Client: A phenylalanine sits on an exposed strand at this site on the target, a CBS domain-containing protein from Chloroflexota. The binder is a 64-residue minibinder.

Target: MDKERRVRDIYHKGVIFCKPDTPLQEVVRVMADTEIHAIMVAEREGEPPVGVVSHTDAIAHYGEDLTAIQAREVMTPDVISISEDATVEEAASKLLESHIHRLLVVGETGKPLGILSTTDIIREMRGTRWVWYLD

Starting binder: MEGLSEDERFYELQKRRFARILEKLVEYVRRGGDKMDFESGWEDDPEMERRIREARERIDRILQ

Predicted starting complex, target first:
């Protein structure tokens, strides 16, 4: 009934960037070691990203020489964003319309703030936490 | 986190998460990896802004 929850209430803060010529081997190492699921690709520090490398993008190259493949070659070239002030419903619609699992969260100036995923929306839909051991 | 709302608890857990990521990025560079830039959504959080600044400074020193 009340749909006033906003993206800023549920997204994961922080965005990691690599250069377009960063070897995929290094991208994968960072993903594995930090457990982040998406790394933005930006031409220059402070510029809008030109793409994103997700787990799905990276695993498509399993078995290849990862030192010979660059982030620009594997990235999804369009970065779809959402304002931190958007409603969660608007974010869900955008994920569904775009057939993607993650949005770049931006502030008023377009500054990258973090990542909103379908998992974040699922957690919001859960409501009261149900705590149990999962491994 | 006694006394914290769900949103406050989530905020505190996100700070811990990103602090761990920052430490791993510094260690990554120290072991010879490429620099990864990072941006944050912790506007007006002095603790996180300080940690982020310190992480950038540590990375810059290593790559000196």
């Amino acid at each position: 009934m009340d749909k006033e929850r906003r993206v800023r209430d549920i997204y994961h803060k922080g965005v990691i960037f690599c250069k377009p010529d960063t070897p995929l081997q290094e991208v994968v190492r960072v993903m594995a070691d930090t457990e982040i699921h998406a790394i933005m690709v930006a031409e220059r520090e402070g510029e809008p990203p030109v793409g994103v490398v997700s787990h799905t993008d990276a695993i498509a190259h399993y078995g290849e020489d990862l030192t010979a493949i660059q982030a620009r070659e594997v990235m999804t070239p369009d970065v779809i964003s959402i304002s931190e002030d958007a409603t969660v419903e608007e974010a869900a619609s955008k994920l569904l319309e775009s057939h993607i699992h993650r949005l770049l969260v931006v502030g008023e100036t377009g500054k990258p703030l973090g990542i909103l995923s379908t998992t974040d929306i699922i957690r919001e839909m859960r409501g009261t936490r149900w705590v149990w051991y999962l491994d | 986190m006694e006394g914290l709302s769900e949103d406050e608890r989530f905020y505190e857990l996100q700070k811990r998460r990103f602090a761990r990521i920052l430490e791993k990025l510094v260690e990554y560079v120290r072991r010879g990896g490429d620099k990864m830039d990072f941006e944050s959504g912790w506007e007006d959080d002095p603790e996180m802004e300080r940690r982020i600044r310190e992480a950038r400074e540590r990375i810059d020193r290593i790559l000196q």

Consultant: The structures and outcomes we discuss are computed predictions, not measurements. The binder meets the target with its first helix, a strand and the neighbouring loops. Each trial mutates the baseline, the best binder so far.

Client: Is the variant with aspartate 7 to glutamate and arginine 9 to proline worse at binding?

Consultant: Yes, it is predicted to be worse. Position 7 loses its salt bridge to target Arg5. Position 9 has no lasting contact either way, but proline may disturb the helix.

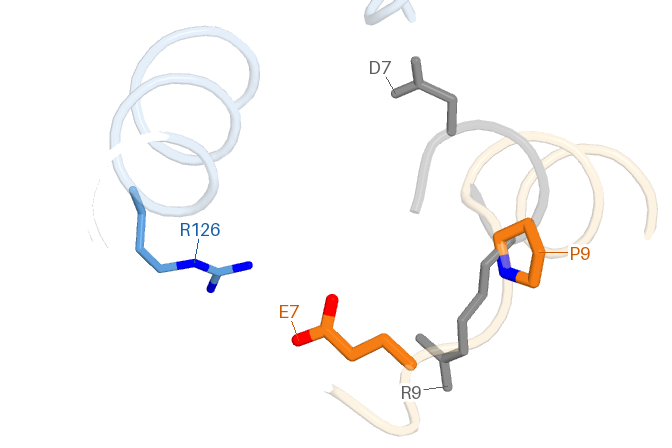
Aspartate 7 to glutamate and arginine 9 to proline, with the old binder overlaid on the new pose, old side chains gray, new ones orange and target Arg126 blue. These views use one predicted model apiece and draw its polar contacts as dashes; the text follows the consensus of the predictions, so the two can differ.

Client: Following phenylalanine 18 to tyrosine and leucine 25 to glutamine, how does binding compare?

Consultant: It is modelled as worse. Either ring rests on target Gly14. Gln25 brings a polar group against target Ile16, which may be a poor match.

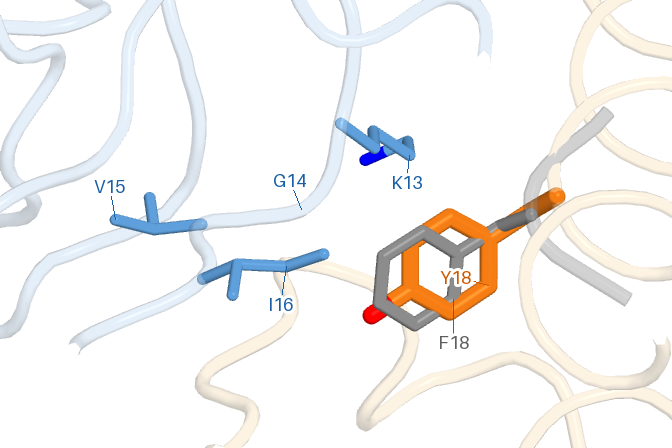
Phenylalanine 18 to tyrosine, with target Lys13 through Ile16.

Client: Do tyrosine 28 to histidine and methionine 36 to phenylalanine make a weaker binder?

Consultant: No, a far stronger one in the prediction, and it becomes the baseline. His28 keeps the hydrogen bond to target Glu26. In the loop, Phe36 retains methionine's contacts with target Ile16, Cys18 and Val30 and adds Thr22, Glu26, Val27 and Ile39. The ring plausibly fills this largely hydrophobic pocket better, though either mutation could contribute.

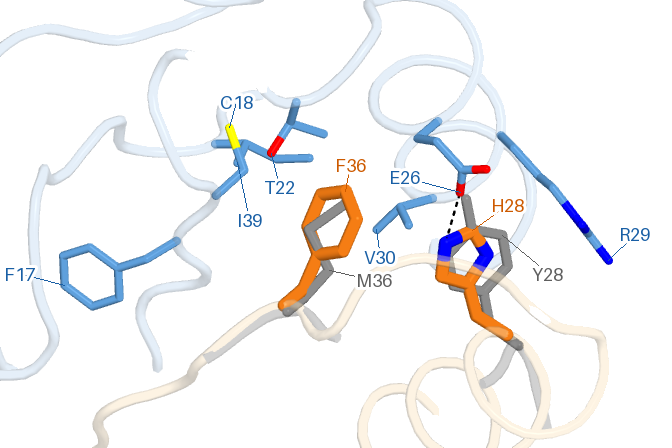
Methionine 36 to phenylalanine and tyrosine 28 to histidine, with target Cys18, Glu26 and Val30.

Client: Is binding enhanced by arginine 17 to tryptophan and phenylalanine 38 to tyrosine?

Consultant: No, predicted binding is diminished. Trp17 adds contact with target Ile36 and Tyr38 settles against target Ile16, but binder Phe10 loses target Ile10 and Tyr11, perhaps outweighing those gains.

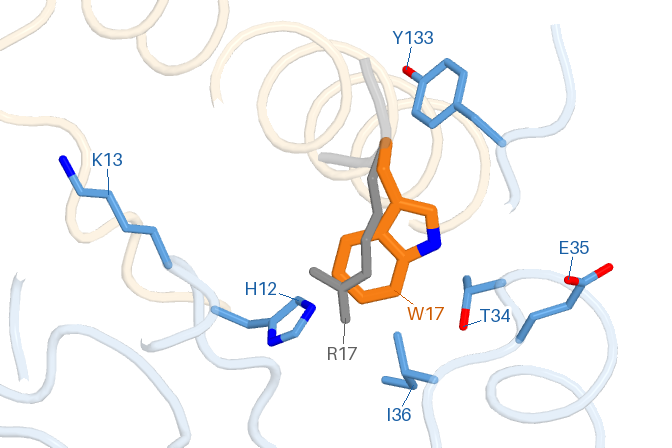
Arginine 17 to tryptophan, with target His12 and Ile36.

Client: Is the variant with phenylalanine 18 to tryptophan and glutamate 39 to valine worse?

Consultant: No, it is predicted to bind better, and both mutations carry forward. Trp18 still covers target Gly14 and adds a hydrogen bond to the target's Lys13 backbone, which phenylalanine cannot donate. Val39 keeps the backbone pairing with target Val15, and its branched shape may suit the strand.

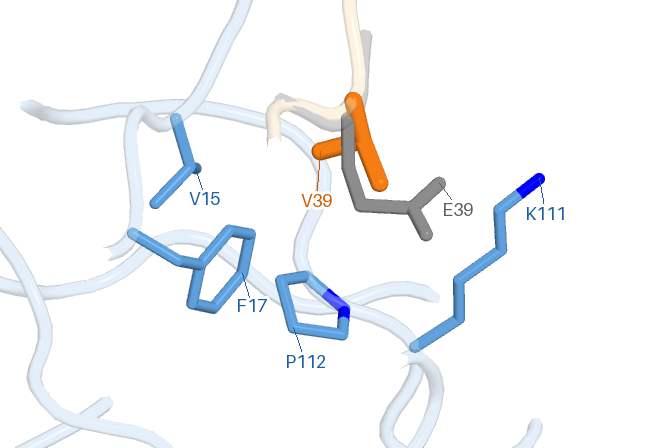
Glutamate 39 to valine, with target Val15 and Phe17.

Client: After arginine 17 to tyrosine and aspartate 37 to methionine, how does the binder compare?

Consultant: It is expected to bind worse. Position 17 only grazes the target either way. Met37 adds contact with target Phe17 and Arg44, while binder Lys35 loses its salt bridge to target Glu45.

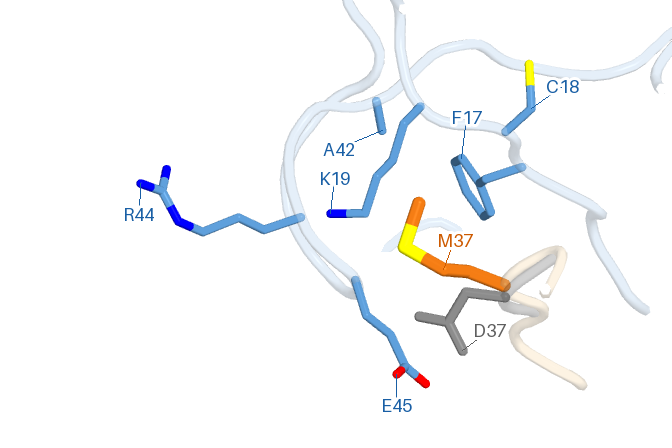
Aspartate 37 to methionine, with target Phe17, Arg44 and Glu45.

Client: Do aspartate 34 to isoleucine and phenylalanine 36 to methionine weaken binding?

Consultant: No, predicted binding is about unchanged, and the baseline stays. Met36 loses target Thr22 and Ile39, while Ile34 removes a negative charge beside target Glu26. The effects may offset each other.

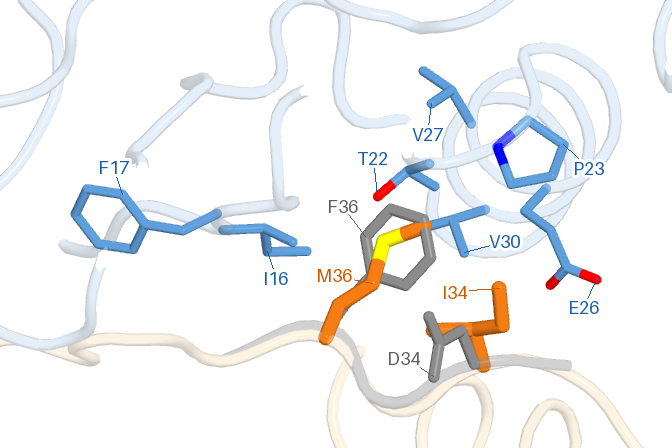
Phenylalanine 36 to methionine and aspartate 34 to isoleucine, with target Ile16, Glu26 and Val30.

Client: Is binding enhanced by tryptophan 18 to glutamine and phenylalanine 36 to isoleucine?

Consultant: No, it is greatly diminished in the model, and the binder shifts position. Gln18 loses the hydrogen bond to target Lys13, and Ile36 reaches only Val30 in the target pocket. Two anchors appear to loosen together.

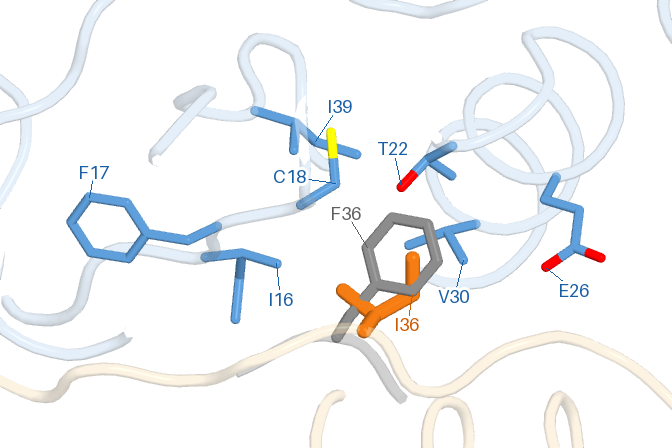
Phenylalanine 36 to isoleucine, with target Ile16, Cys18 and Val30.

Client: Is the variant with phenylalanine 10 to tyrosine and isoleucine 21 to serine worse?

Consultant: Yes, computed binding is worse. The ring at 10 leaves target Ile10 and His12 for Arg123. Ser21 keeps target Thr34 but loses Ile36, probably being too small and polar for that patch.

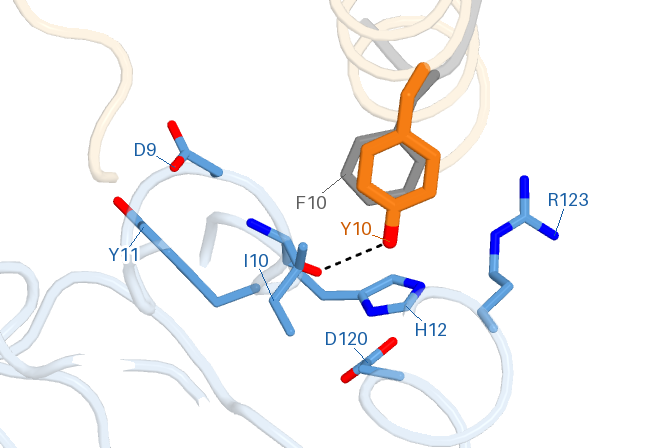
Phenylalanine 10 to tyrosine, with target Ile10, His12 and Arg123.

Client: Following isoleucine 21 to methionine and valine 39 to lysine, how does binding compare?

Consultant: It is predicted to be worse. Met21 trades target Ile36 for Ile16, which binder Phe38 stops touching. Lys39 preserves valine's contacts, so the cause is unclear.

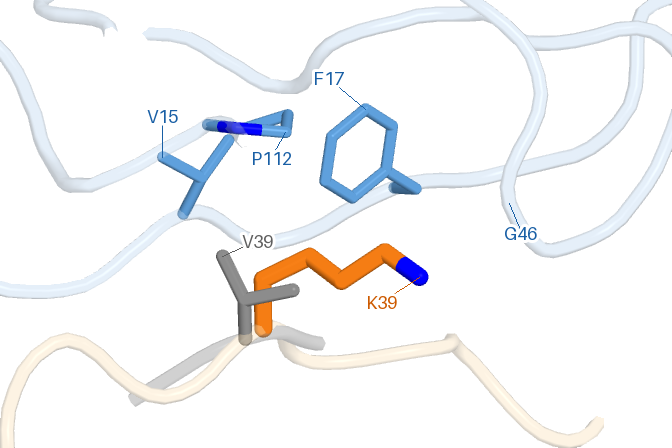
Valine 39 to lysine, with target Val15 and Phe17.

Client: Do glutamine 14 to arginine and glycine 33 to lysine make a weaker binder?

Consultant: Yes, weaker in the prediction. Arg14 still touches target His12 but lies near target Arg123, which may repel it. Lys33 finds no stable partner, and hydrogen bonds from binder Trp18 and Asp34 disappear.

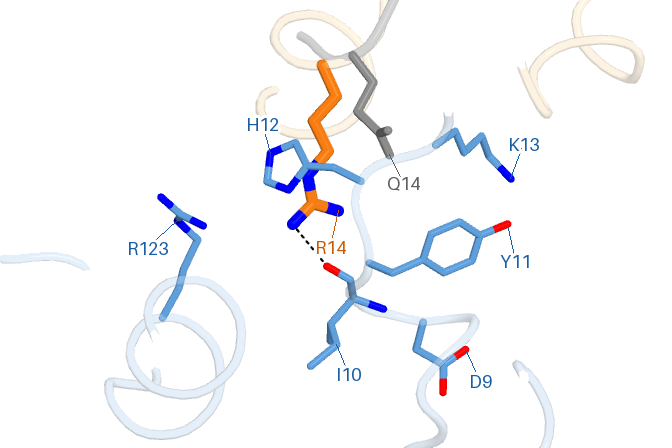
Glutamine 14 to arginine, with target His12 and Arg123.

Client: Is binding enhanced by histidine 28 to phenylalanine and phenylalanine 38 to leucine?

Consultant: No, modelled binding is diminished. Phe28 cannot make histidine's hydrogen bond to target Glu26. Leu38 pairs with the backbone of target Phe17 while binder Val39 lets go of target Val15, suggesting a disturbed strand.

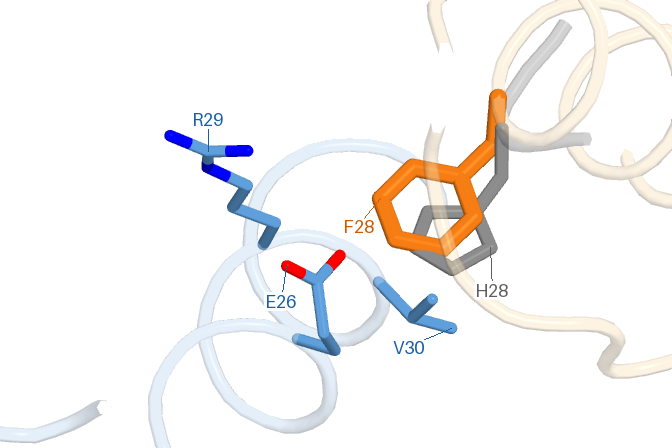
Histidine 28 to phenylalanine, with target Glu26, Arg29 and Val30.

Client: Is the variant with glutamine 14 to phenylalanine and histidine 28 to glutamate worse?

Consultant: Yes, it is predicted to be far worse, with no reliable placement from which to read contacts. Glutamate might repel target Glu26, histidine's former partner, and phenylalanine might crowd target His12.

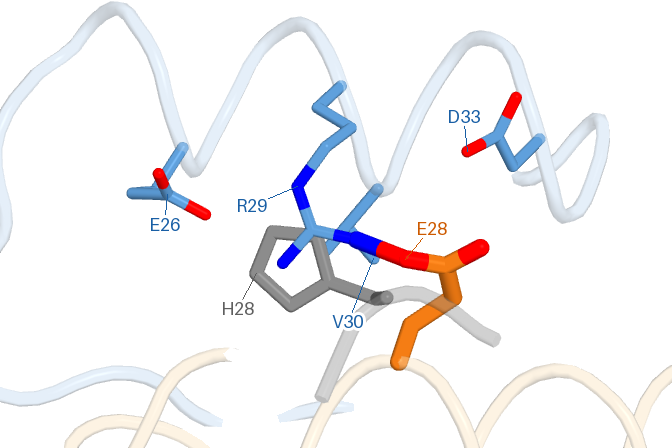
Histidine 28 to glutamate, with target Glu26, Arg29 and Asp33.

Client: After aspartate 7 to tyrosine and aspartate 37 to isoleucine, how does the binder compare?

Consultant: It is expected to bind worse. Ile37 keeps the backbone pairing with target Phe17, but the salt bridges to target Arg5 and Glu45 go, and Tyr7 offers little contact in return.

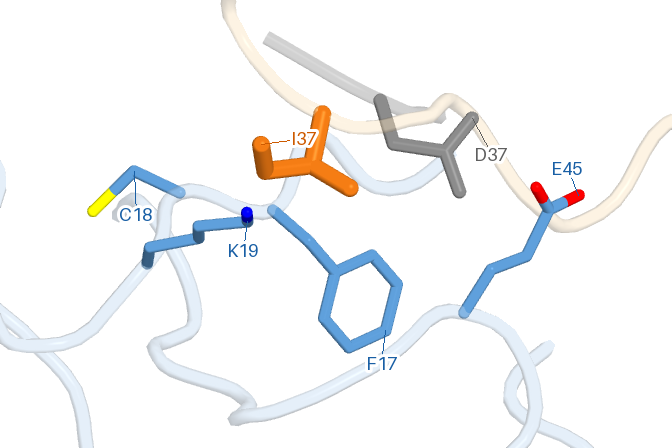
Aspartate 37 to isoleucine, with target Phe17, Lys19 and Glu45.

Client: Do glutamine 14 to glutamate and aspartate 37 to leucine weaken binding?

Consultant: No, computed binding is about the same, and neither is kept. Glu14 gains a hydrogen bond to target His12. Leu37 removes a like charge near target Glu45, although binder Lys35 loses its salt bridge there.

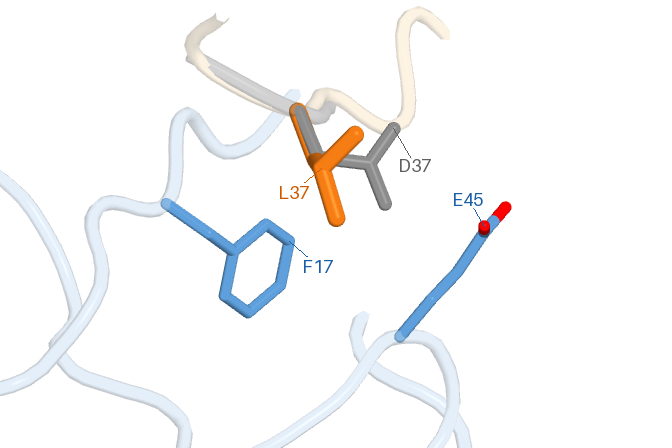
Aspartate 37 to leucine, with target Phe17 and Glu45.

Client: Is binding enhanced by isoleucine 21 to arginine and glycine 33 to asparagine?

Consultant: No, it is predicted to be diminished. Asn33 hydrogen-bonds to target Glu26, while binder His28 switches from that residue to target Asp33. Arg21 bonds to the target's Thr34 backbone, but its charge may sit poorly beside target Ile16 and Ile36.

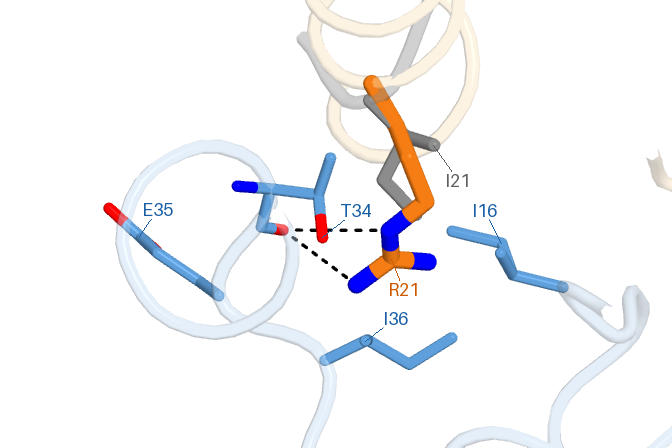
Isoleucine 21 to arginine, with target Ile16, Thr34 and Ile36.

Client: Is the variant with aspartate 7 to asparagine and isoleucine 21 to valine worse?

Consultant: No, it is modelled as roughly equivalent, so the baseline stands. Val21 still touches target Thr34 and Ile36. Asn7 gives up the salt bridge to target Arg5, which suggests that bridge is dispensable.

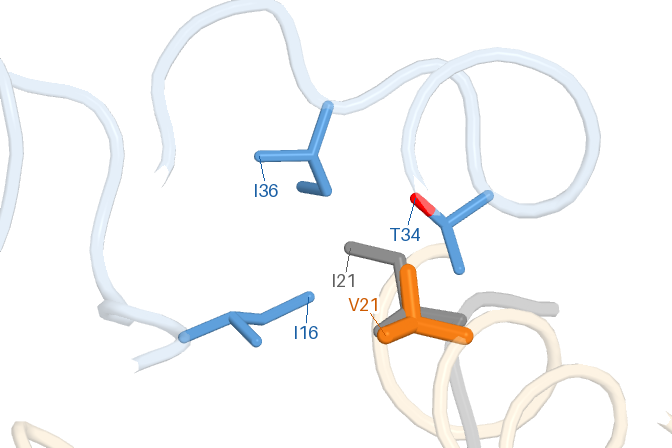
Isoleucine 21 to valine, with target Thr34 and Ile36.

Client: Following phenylalanine 36 to methionine and aspartate 37 to glutamate, how does binding compare?

Consultant: It is predicted to be comparable, leaving the baseline in place. Met36 fills less of the pocket, while Glu37 leaves target Glu45 to lie along Phe17, Cys18 and Lys19, possibly compensating.

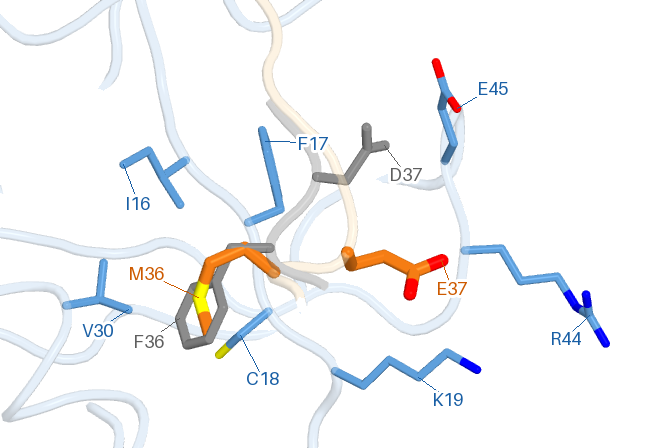
Phenylalanine 36 to methionine and aspartate 37 to glutamate, with target Ile16 through Lys19 and Val30.

Client: Do aspartate 37 to glutamate and tryptophan 42 to methionine make a weaker binder?

Consultant: No, a stronger one in the prediction, and both are kept. Glu37 retains its backbone pairing and now lies against target Phe17, though still near target Glu45. Met42 touches target Lys13, as tryptophan does. Glutamate's extra reach may help, but its effect is not isolated.

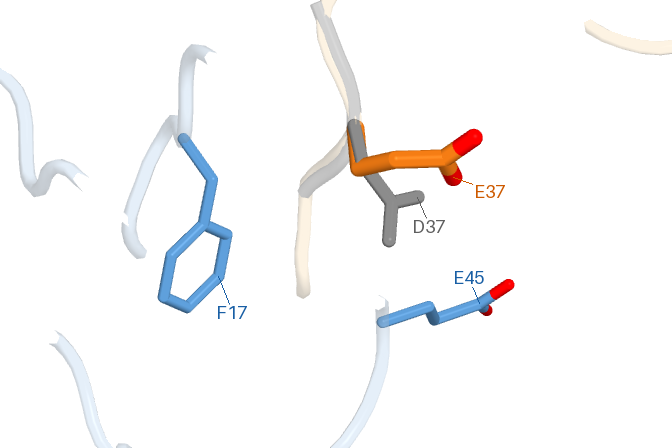
Aspartate 37 to glutamate, with target Phe17 and Glu45.

Client: Which design is best overall?

Consultant: The one carrying Trp18, His28, Phe36, Glu37, Val39 and Met42. It is predicted to bind far better than the start, with a confidently modelled interface.

Final binder: MEGLSEDERFYELQKRRWARILEKLVEHVRRGGDKFEFVSGMEDDPEMERRIREARERIDRILQ

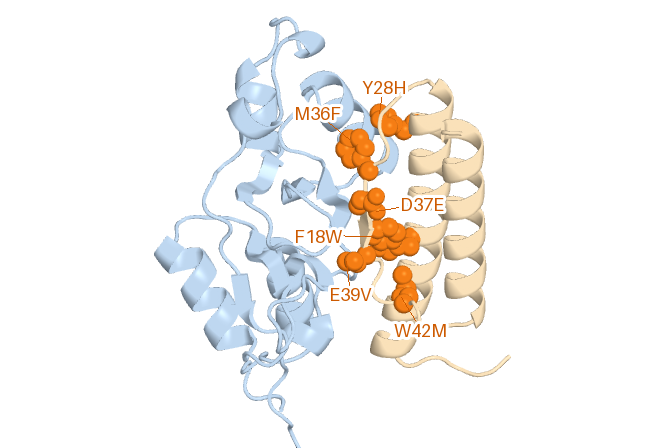
The final complex, with the target pale blue, the binder pale orange and side chains that differ from the start as orange spheres.

Client: What does this target want from a binder?

Consultant: The mutations come in pairs, so individual preferences are inferences. The predictions favor two aromatic anchors: Phe36 in the pocket around target Ile16, Cys18 and Val30, and Trp18 donating a hydrogen bond to the target's Lys13 backbone. Methionine can serve at 36 in some combinations.

Along the helix, they favor phenylalanine at 10, isoleucine or valine at 21 against target Thr34 and Ile36, and histidine at 28 to bond with target Glu26. On the strand, they favor Glu37 and Val39, which pair with the target backbone and flank its Phe17 ring, with Met42 in the following loop.

They argue against proline in the helix, arginine or phenylalanine at 14, aromatics at 17, polar or long side chains at 21, phenylalanine or glutamate at 28, replacing Phe38, and shrinking both anchors at once.